# Side-chain changes in a minibinder against a RelE/ParE family toxin

The target was a RelE/ParE family toxin from a type II toxin-antitoxin system, or possibly one domain of it. Its binding site combined an exposed strand with a neighbouring helical surface, where hydrophobic side chains lay among glutamates and lysines.

Target sequence: MKFEVVATEFFIEQIENLDKKSKEQIKEKIKLISANPFKFKRIHSKTIHNVFRVRLNIQSNETRLIYAVLSHNVVLVCLLNRKNNYTDREKYLEKIQ

The starting design was an 88-residue minibinder: RLARLSYDADGNFVFRWDDSKLVISSDSTPIEYRANDGSSVILRRRGDAFDVRIRAAGRVEDMTVRAADLRPAYYIERAERIAEEAAQ

Modelled complex:
């Protein structure tokens, strides 16, 4: 079964101005996600059952890429770090229903 | 809305909606030229092209140009022209 990769506009905005090293790291992780979406750590969501996170280092900041699996799609939801707080990911998950 | 992600031959992110697309170069950082009046020109490489954003006098103009046709001085002059027109 092939997974199509889709992204929220928020995710796109977050990556637009990142440096080359960060964009290449993100690209590498997306390829790994696409090959096996269930490989990475599953996290709890009240909204969606199949939500996962992947660890990244972006410009020396610990960052997590949040994605969901819905039907045949991998949905790239957002990047979270200490500055934009891990607390509101459910808000973005609600928007992908 | 959700965009479908693919990659072009240069390895850039390509995000597609039904009626539009956005290409994000993986090897670019934005190049910013700033005029004294606060106007700016931002260049983002998209494969063999650049997205050019001109901000002047509270207005924004966007265009995509091929890399071979890039003329940074022209875009800076355009920003200054917009600001002059707004001051009239």
């Amino acid at each position: 079964m092939k997974f199509e990769v889709v992204a929220t506009e928020f995710f796109i905005e977050q990556i637009e101005n990142l440096d080359k090293k960060s964009k290449e790291q993100i690209k590498e992780k997306i390829k790994l996600i696409s090959a096996n979406p269930f490989k990475f750590k599953r996290i709890h969501s009240k909204t969606i059952h199949n939500v996962f996170r992947v660890r990244l280092n972006i410009q020396s900041n610990e960052t997590r890429l949040i994605y969901a699996v819905l039907s045949h799609n991998v949905v790239l939801v957002c990047l979270l770090n200490r500055k934009n707080n891990y607390t509101d990911r459910e808000k973005y998950l609600e928007k992908i229903q | 809305r959700l965009a479908r992600l693919s990659y072009d031959a240069d390895g850039n992110f390509v995000f597609r909606w039904d009626d539009s697309k956005l290409v994000i170069s993986s090897d670019s950082t934005p190049i910013e030229y700033r005029a004294n009046d606060g106007s700016s020109v931002i260049l983002r490489r998209r494969g063999d092209a650049f997205d050019v954003r001109i901000r002047a006098a509270g207005r924004v103009e966007d265009m995509t140009v091929r890399a071979a046709d890039l003329r940074p001085a022209y875009y800076i002059e355009r920003a200054e022209r917009i600001a002059e027109e707004a001051a009239q």

All structures and binding effects described here were predicted by computation, and none was measured. Each variant was compared with its parent, meaning the best design up to that point.

## A3V

Binder A3, in the first strand, formed a backbone-to-backbone hydrogen bond with target A7. The A3V variant was predicted to bind far more weakly than the parent. It yielded no reliable model of the complex, so crowding of the paired strands by valine was only a possible explanation.

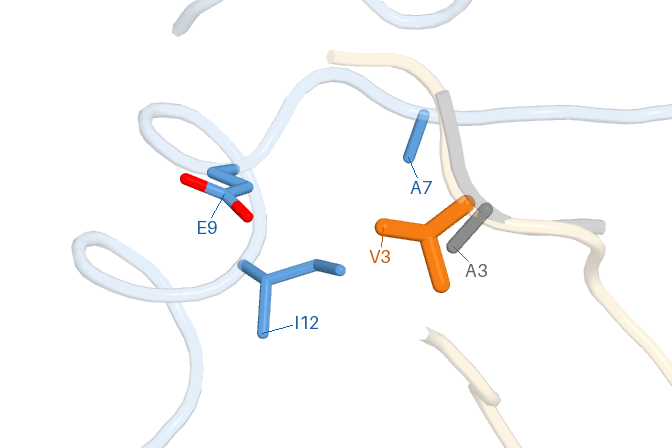
A3V near target A7, E9 and I12, with the old side chain in gray, the new one in orange and target residues in blue. Throughout, dashed lines are the polar contacts of just the one model drawn; only those that persist from model to model count as bonds in the text.

## A3L

Leucine was next placed at binder A3, the backbone partner of target A7. Predicted affinity decreased relative to the parent, again without a dependable structure. Leucine is larger than valine yet cost less, so side-chain volume alone could not account for both results.

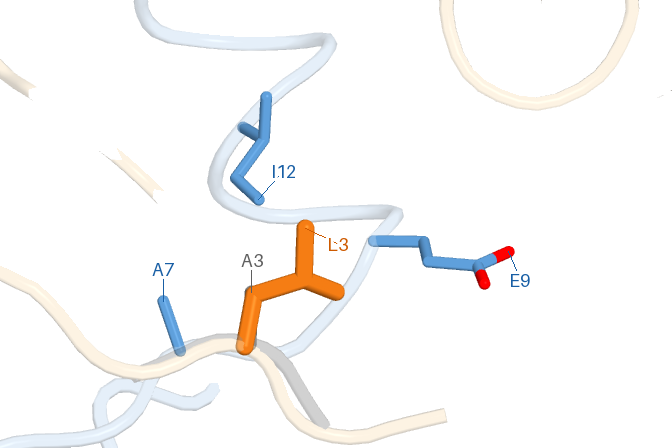
A3L on the binder, beside target A7, E9 and I12.

## L5A

Binder L5, also in the first strand, paired its backbone with target V5 and rested its side chain against target V5 and I30. The L5A variant was expected to bind much worse. Its placement was uncertain, but shortening leucine to a methyl group probably removed hydrophobic packing that supported the strand pairing.

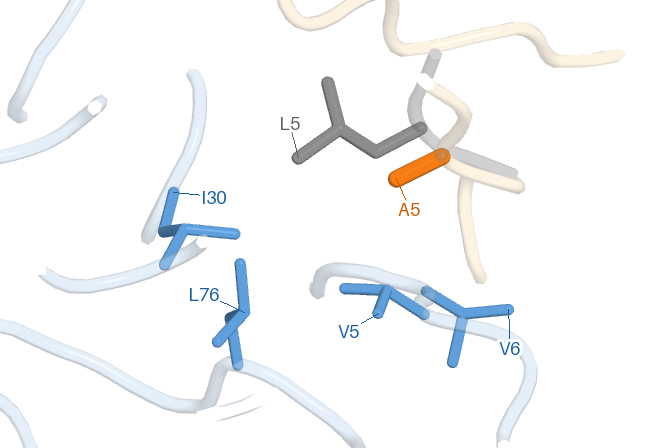
L5A with target V5, V6, I30 and L76.

## L5K

Lysine offered a long, positively charged side chain where binder L5 had met target V5 and I30. The modelled result was far weaker binding than the parent's. No trustworthy pose emerged, though a charge would plausibly be costly to bury against these nonpolar residues. Leucine stayed.

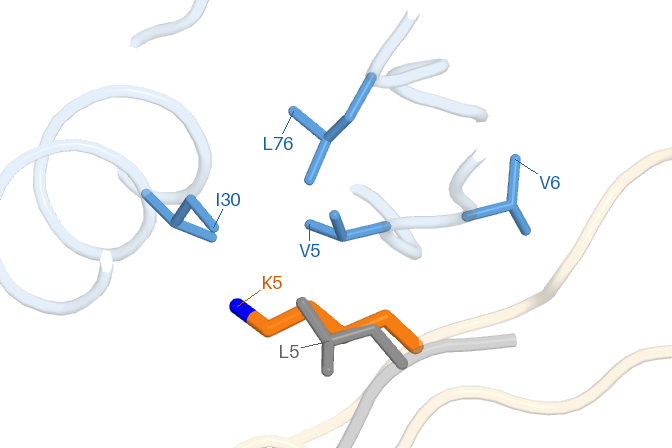
L5K shown against target V5, V6, I30 and L76.

## I24W

Binder I24, in the third strand, lay against target I15 and E16. With tryptophan there, computed affinity fell below that of the parent. The bound arrangement could not be assigned with confidence, and the broad ring may simply have been a poor match for a space that suited isoleucine.

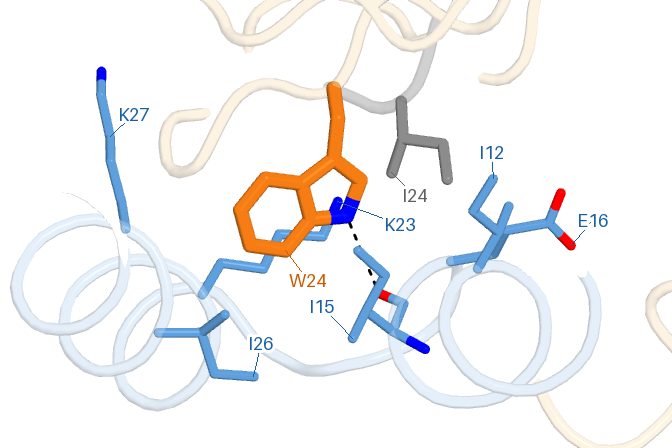
I24W among target I12, I15, E16, K23, I26 and K27.

## A73I

Binder A73 sat in the helix and had no consistent contact with the target. The A73I variant was predicted to bind better, and it became the parent. I73 only grazed target E13, but neighbouring binder P72 now packed against target E16. The benefit may have come from how this end of the helix settled onto the target, as well as from the added side chain.

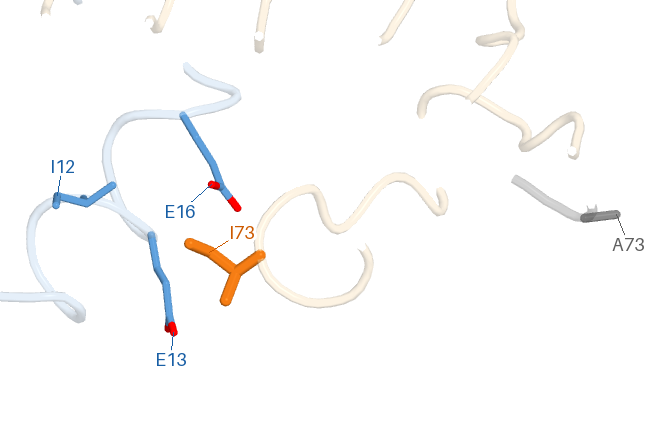
A73I near target I12, E13 and E16, with the old binder superimposed on the new pose.

## R71S

Binder R71, in the loop just before that helix, also lacked a steady target partner. Replacing it with serine was expected to give much stronger binding, and the change was carried forward with A73I.

S71 made no lasting contact either. Elsewhere, binder R45 gained a hydrogen bond to target N17, while binder S26 lost one to target E24. This exchange did not readily explain so large an effect.

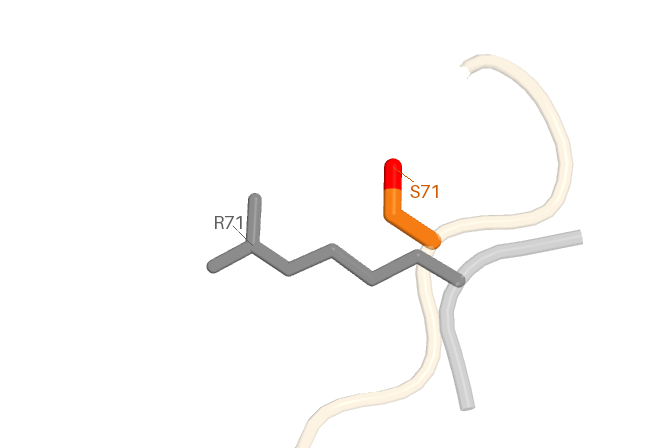
R71S, with no target residue near enough to be drawn.

## I24M

Flexible, unbranched methionine replaced binder I24 against target I15 and E16. Modelled affinity decreased, and isoleucine was retained.

M24 kept both contacts and reached target K23, while binder R4 and S26 gained polar links to target E4 and E24, respectively. However, binder F13 lost its packing with target I26, binder F15 its packing with target I15, and binder D27 its backbone hydrogen bond to target K23. Methionine's extra reach seemed to come at the expense of its neighbours' fit.

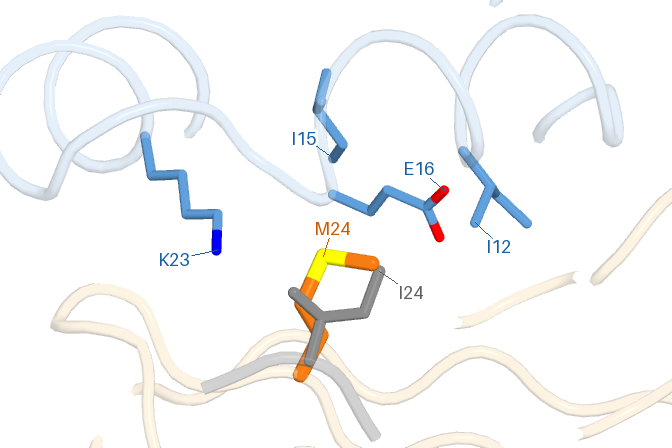
I24M beside target I12, I15, E16 and K23.

## S26R

Binder S26, in a loop, lightly brushed target K20, K23, E24 and K27. The S26R variant was predicted to bind about equally well and was not adopted. Arginine formed a salt bridge with target E24 but also approached the positive K20 and K27, so attraction and repulsion may have cancelled. Binder R4 gained a salt bridge to target E4, while binder R45 lost its bond to target N17.

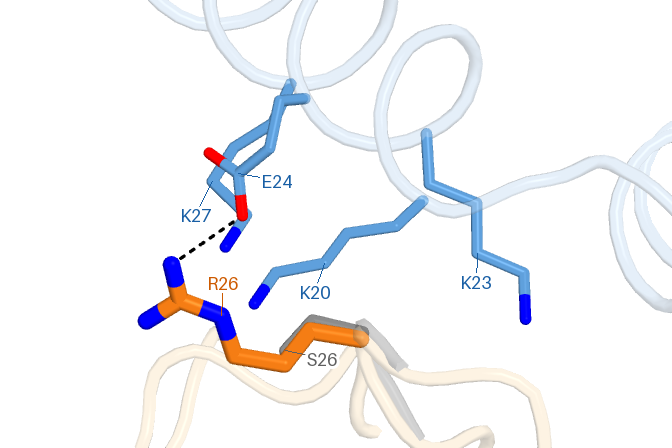
S26R with target K20, K23, E24 and K27.

## L22A

Binder L22, in the third strand, made only glancing contact with target I12 and E16. Trimming it to alanine was expected to weaken binding greatly. A22 had no steady contact, binder D27 lost its links to target K20 and K23, and binder I73 no longer packed against target E13. New hydrogen bonds from binder S26 and Y33 did not compensate. Leucine probably supported the surrounding interface despite touching little of the target itself.

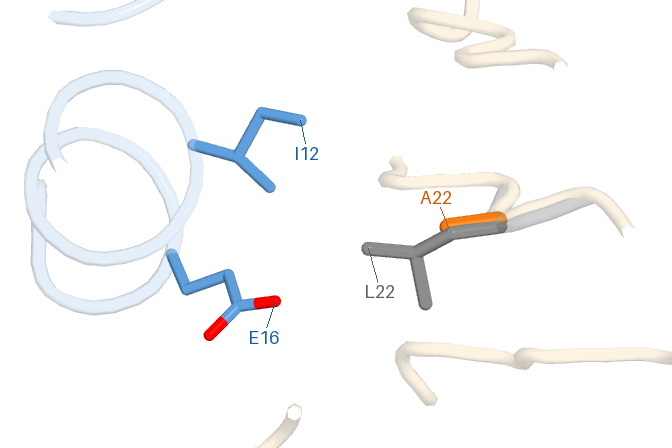
L22A near target I12 and E16.

## R1K

Binder R1, at the start of the chain, formed a salt bridge with target E9. With lysine in its place, computed affinity dropped sharply. K1 merely skimmed target A7, T8 and E9. Binder D27 and R45 lost their hydrogen bonds to target K23 and N17, although binder R4 gained a salt bridge to target E4. Since the charge was unchanged, arginine's reach and broad hydrogen-bonding tip probably mattered.

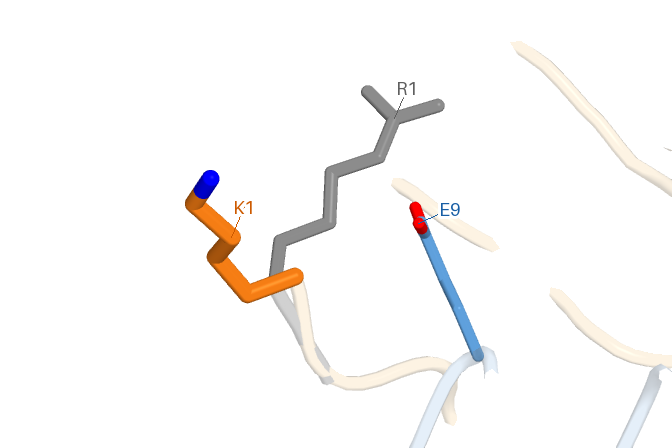
R1K next to target E9.

## F13I

Binder F13, in the second strand, nestled among target I15, K23, I26 and K27. The F13I variant was modelled as binding far worse. Isoleucine retained only the packing with target K27, and the hydrogen bonds from binder D27 and R45 to target K23 and N17 disappeared. Hydrophobic character alone was apparently insufficient where an aromatic ring had spanned the patch.

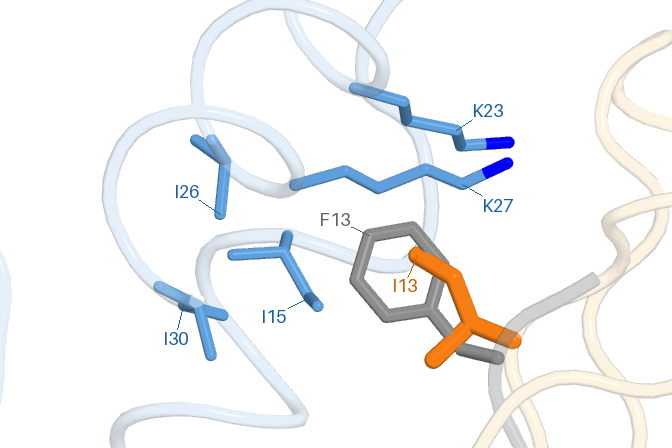
F13I among target I15, K23, I26, K27 and I30.

## R45Y

Binder R45, in the fifth strand, hydrogen-bonded to target N17. The tyrosine variant was predicted to show much weaker binding than the parent. Y45 found no steady partner, and binder I31 lost its packing against target E16, though binder S26 gained a hydrogen bond to target K27. A rigid ring probably could not place its polar group where flexible arginine had reached.

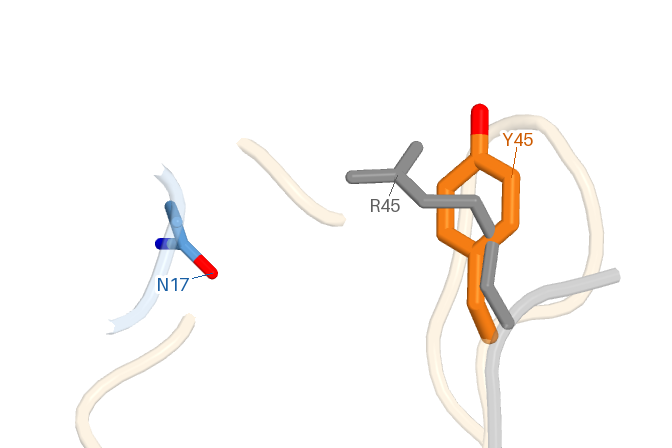
R45Y with target N17.

## D27W

Binder D27, a loop residue, packed against target K20, formed a salt bridge with it and made a backbone hydrogen bond to target K23. On changing it to tryptophan, predicted affinity fell steeply. There was no reliable complex to inspect, but a bulky neutral ring would forfeit aspartate's attraction to this lysine-rich surface.

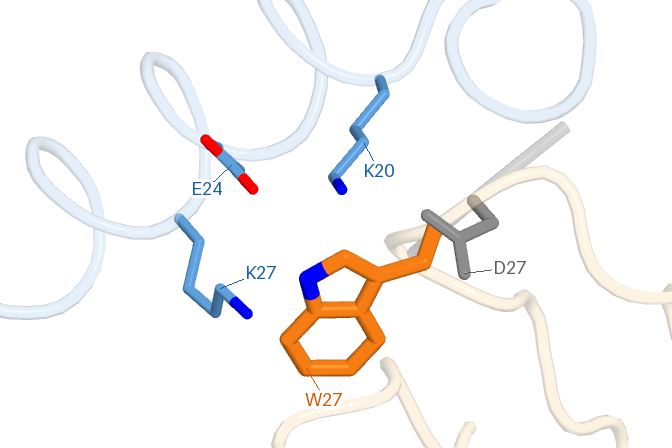
D27W near target K20, E24 and K27.

## S25R

Binder S25, in the same loop, made a backbone hydrogen bond to target K23. The S25R variant was expected to bind better and became the parent, keeping R71S and A73I.

R25 preserved that bond without adding a contact of its own. Binder R4 gained a salt bridge to target E4, and binder S26 and S71 gained hydrogen bonds to target E24 and E13. Binder D27 lost its backbone bond to target K23, and binder I31 its packing with target E16. The benefit appeared indirect, and the contacts left its cause unsettled.

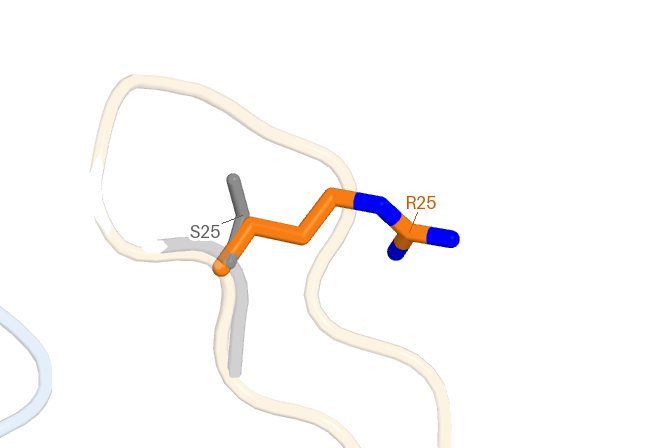
S25R, with no target residue close enough to appear.

## S26D

In this parent, binder S26 hydrogen-bonded to target E24 and K27. Aspartate there gave predicted binding on par with the parent, so serine remained. D26 packed against target K20, made a backbone hydrogen bond to target K23 and formed a salt bridge with target K27, but sat near the target's negative E24. As with arginine, the mixed charges probably offered both a partner and a penalty.

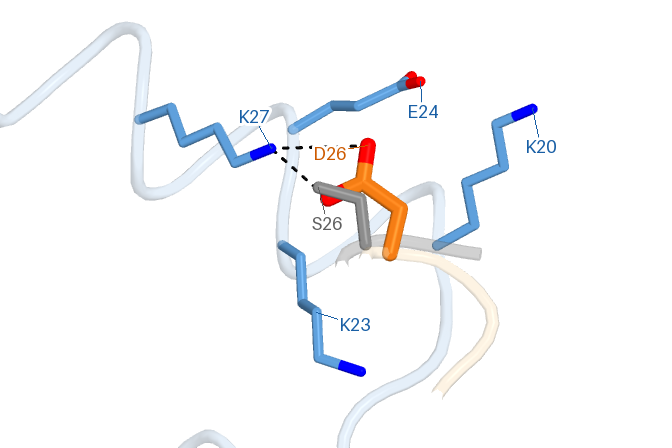
S26D beside target K20, K23, E24 and K27.

## I24L

Binder I24, now resting against target E16, was changed to its isomer leucine. Computed affinity decreased greatly. L24 touched both I15 and E16 of the target, but binder I73 lost a backbone hydrogen bond to target E13. Together with the tryptophan and methionine results, this suggested that the position depended on isoleucine's particular shape, which branches close to the backbone.

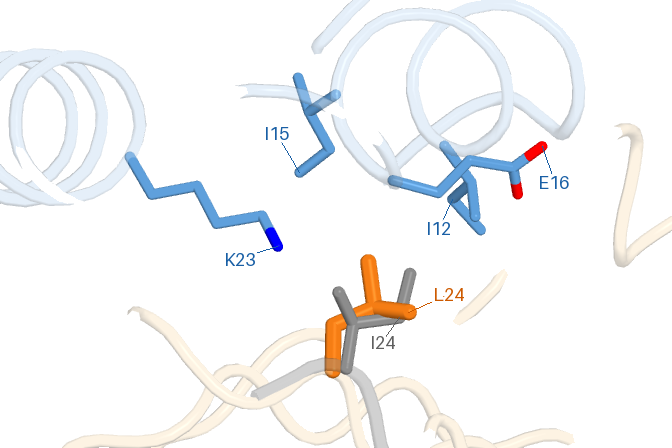
I24L with target I12, I15, E16 and K23.

## A3V on the parent carrying S25R, R71S and A73I

Valine was tried again at binder A3, which still paired with the backbone of target A7. The variant was predicted to bind worse than its parent, and alanine stayed. V3 kept the backbone bond and packed against target I12, while binder R1 gained packing with target E9. Binder W17, however, lost its contact with target I12, suggesting that valine competed for a surface that was already well covered.

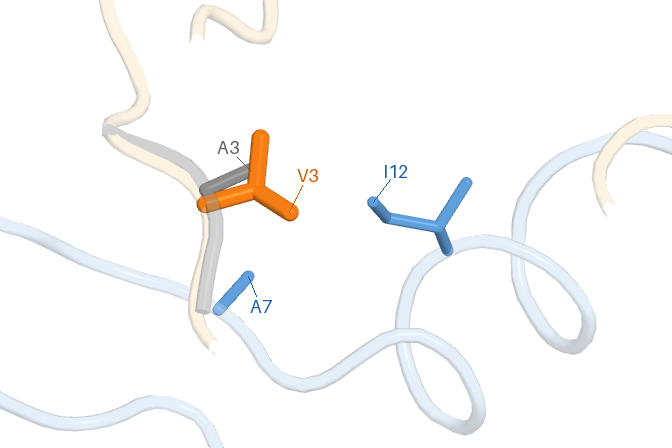
A3V beside target A7 and I12.

## The final design

The best design overall carried S25R, R71S and A73I. It was predicted to bind far better than the starting design, and its interface was modelled with confidence.

Final sequence: RLARLSYDADGNFVFRWDDSKLVIRSDSTPIEYRANDGSSVILRRRGDAFDVRIRAAGRVEDMTVRAADLSPIYYIERAERIAEEAAQ

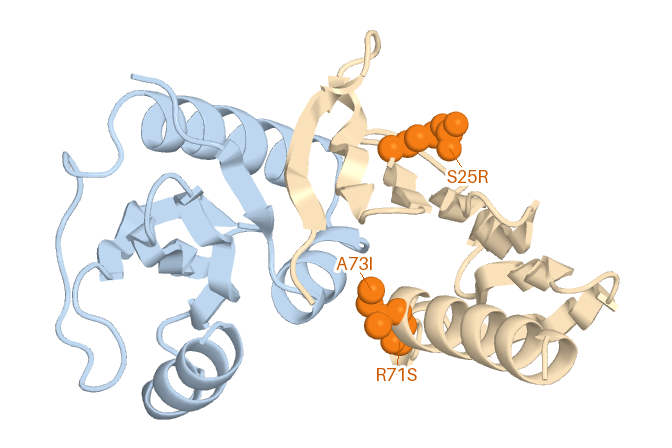
The whole final complex, with the target in pale blue, the binder in pale orange and side chains that differ from the start as orange spheres.

## What this target wants from a binder

The predictions favored a binder strand paired with the backbone of target V5 and A7, with a small alanine at binder position 3 and a hydrophobic leucine at position 5. Binder L2 packed alongside, while binder R1 and R4 formed salt bridges with target E9 and E4. The aromatic binder residues F13, F15 and W17 together covered the hydrophobic patch around target I12, I15 and I26. In the binder's third strand, leucine was preferred at position 22 and isoleucine at 24.

Around that core, the predictions favored aspartate at binder position 27, facing target K20, and arginine at binder positions 25 and 45, although the contact from R45 was not evident in the final interface. Neutral serine sufficed at binder position 26, between opposite target charges. A small polar residue at binder position 71 and isoleucine at 73 suited the surface near target E13, with I73 also reaching target E9.

The changes to avoid, on these predictions, were added bulk at binder positions 3 and 27, shortened leucines at 5 and 22, a positive charge at 5, tyrosine at 45 and loss of the ring at 13. Even conservative changes such as R1K and I24L carried large predicted costs, so matching charge or hydrophobicity was not enough where the interface appeared to depend on shape.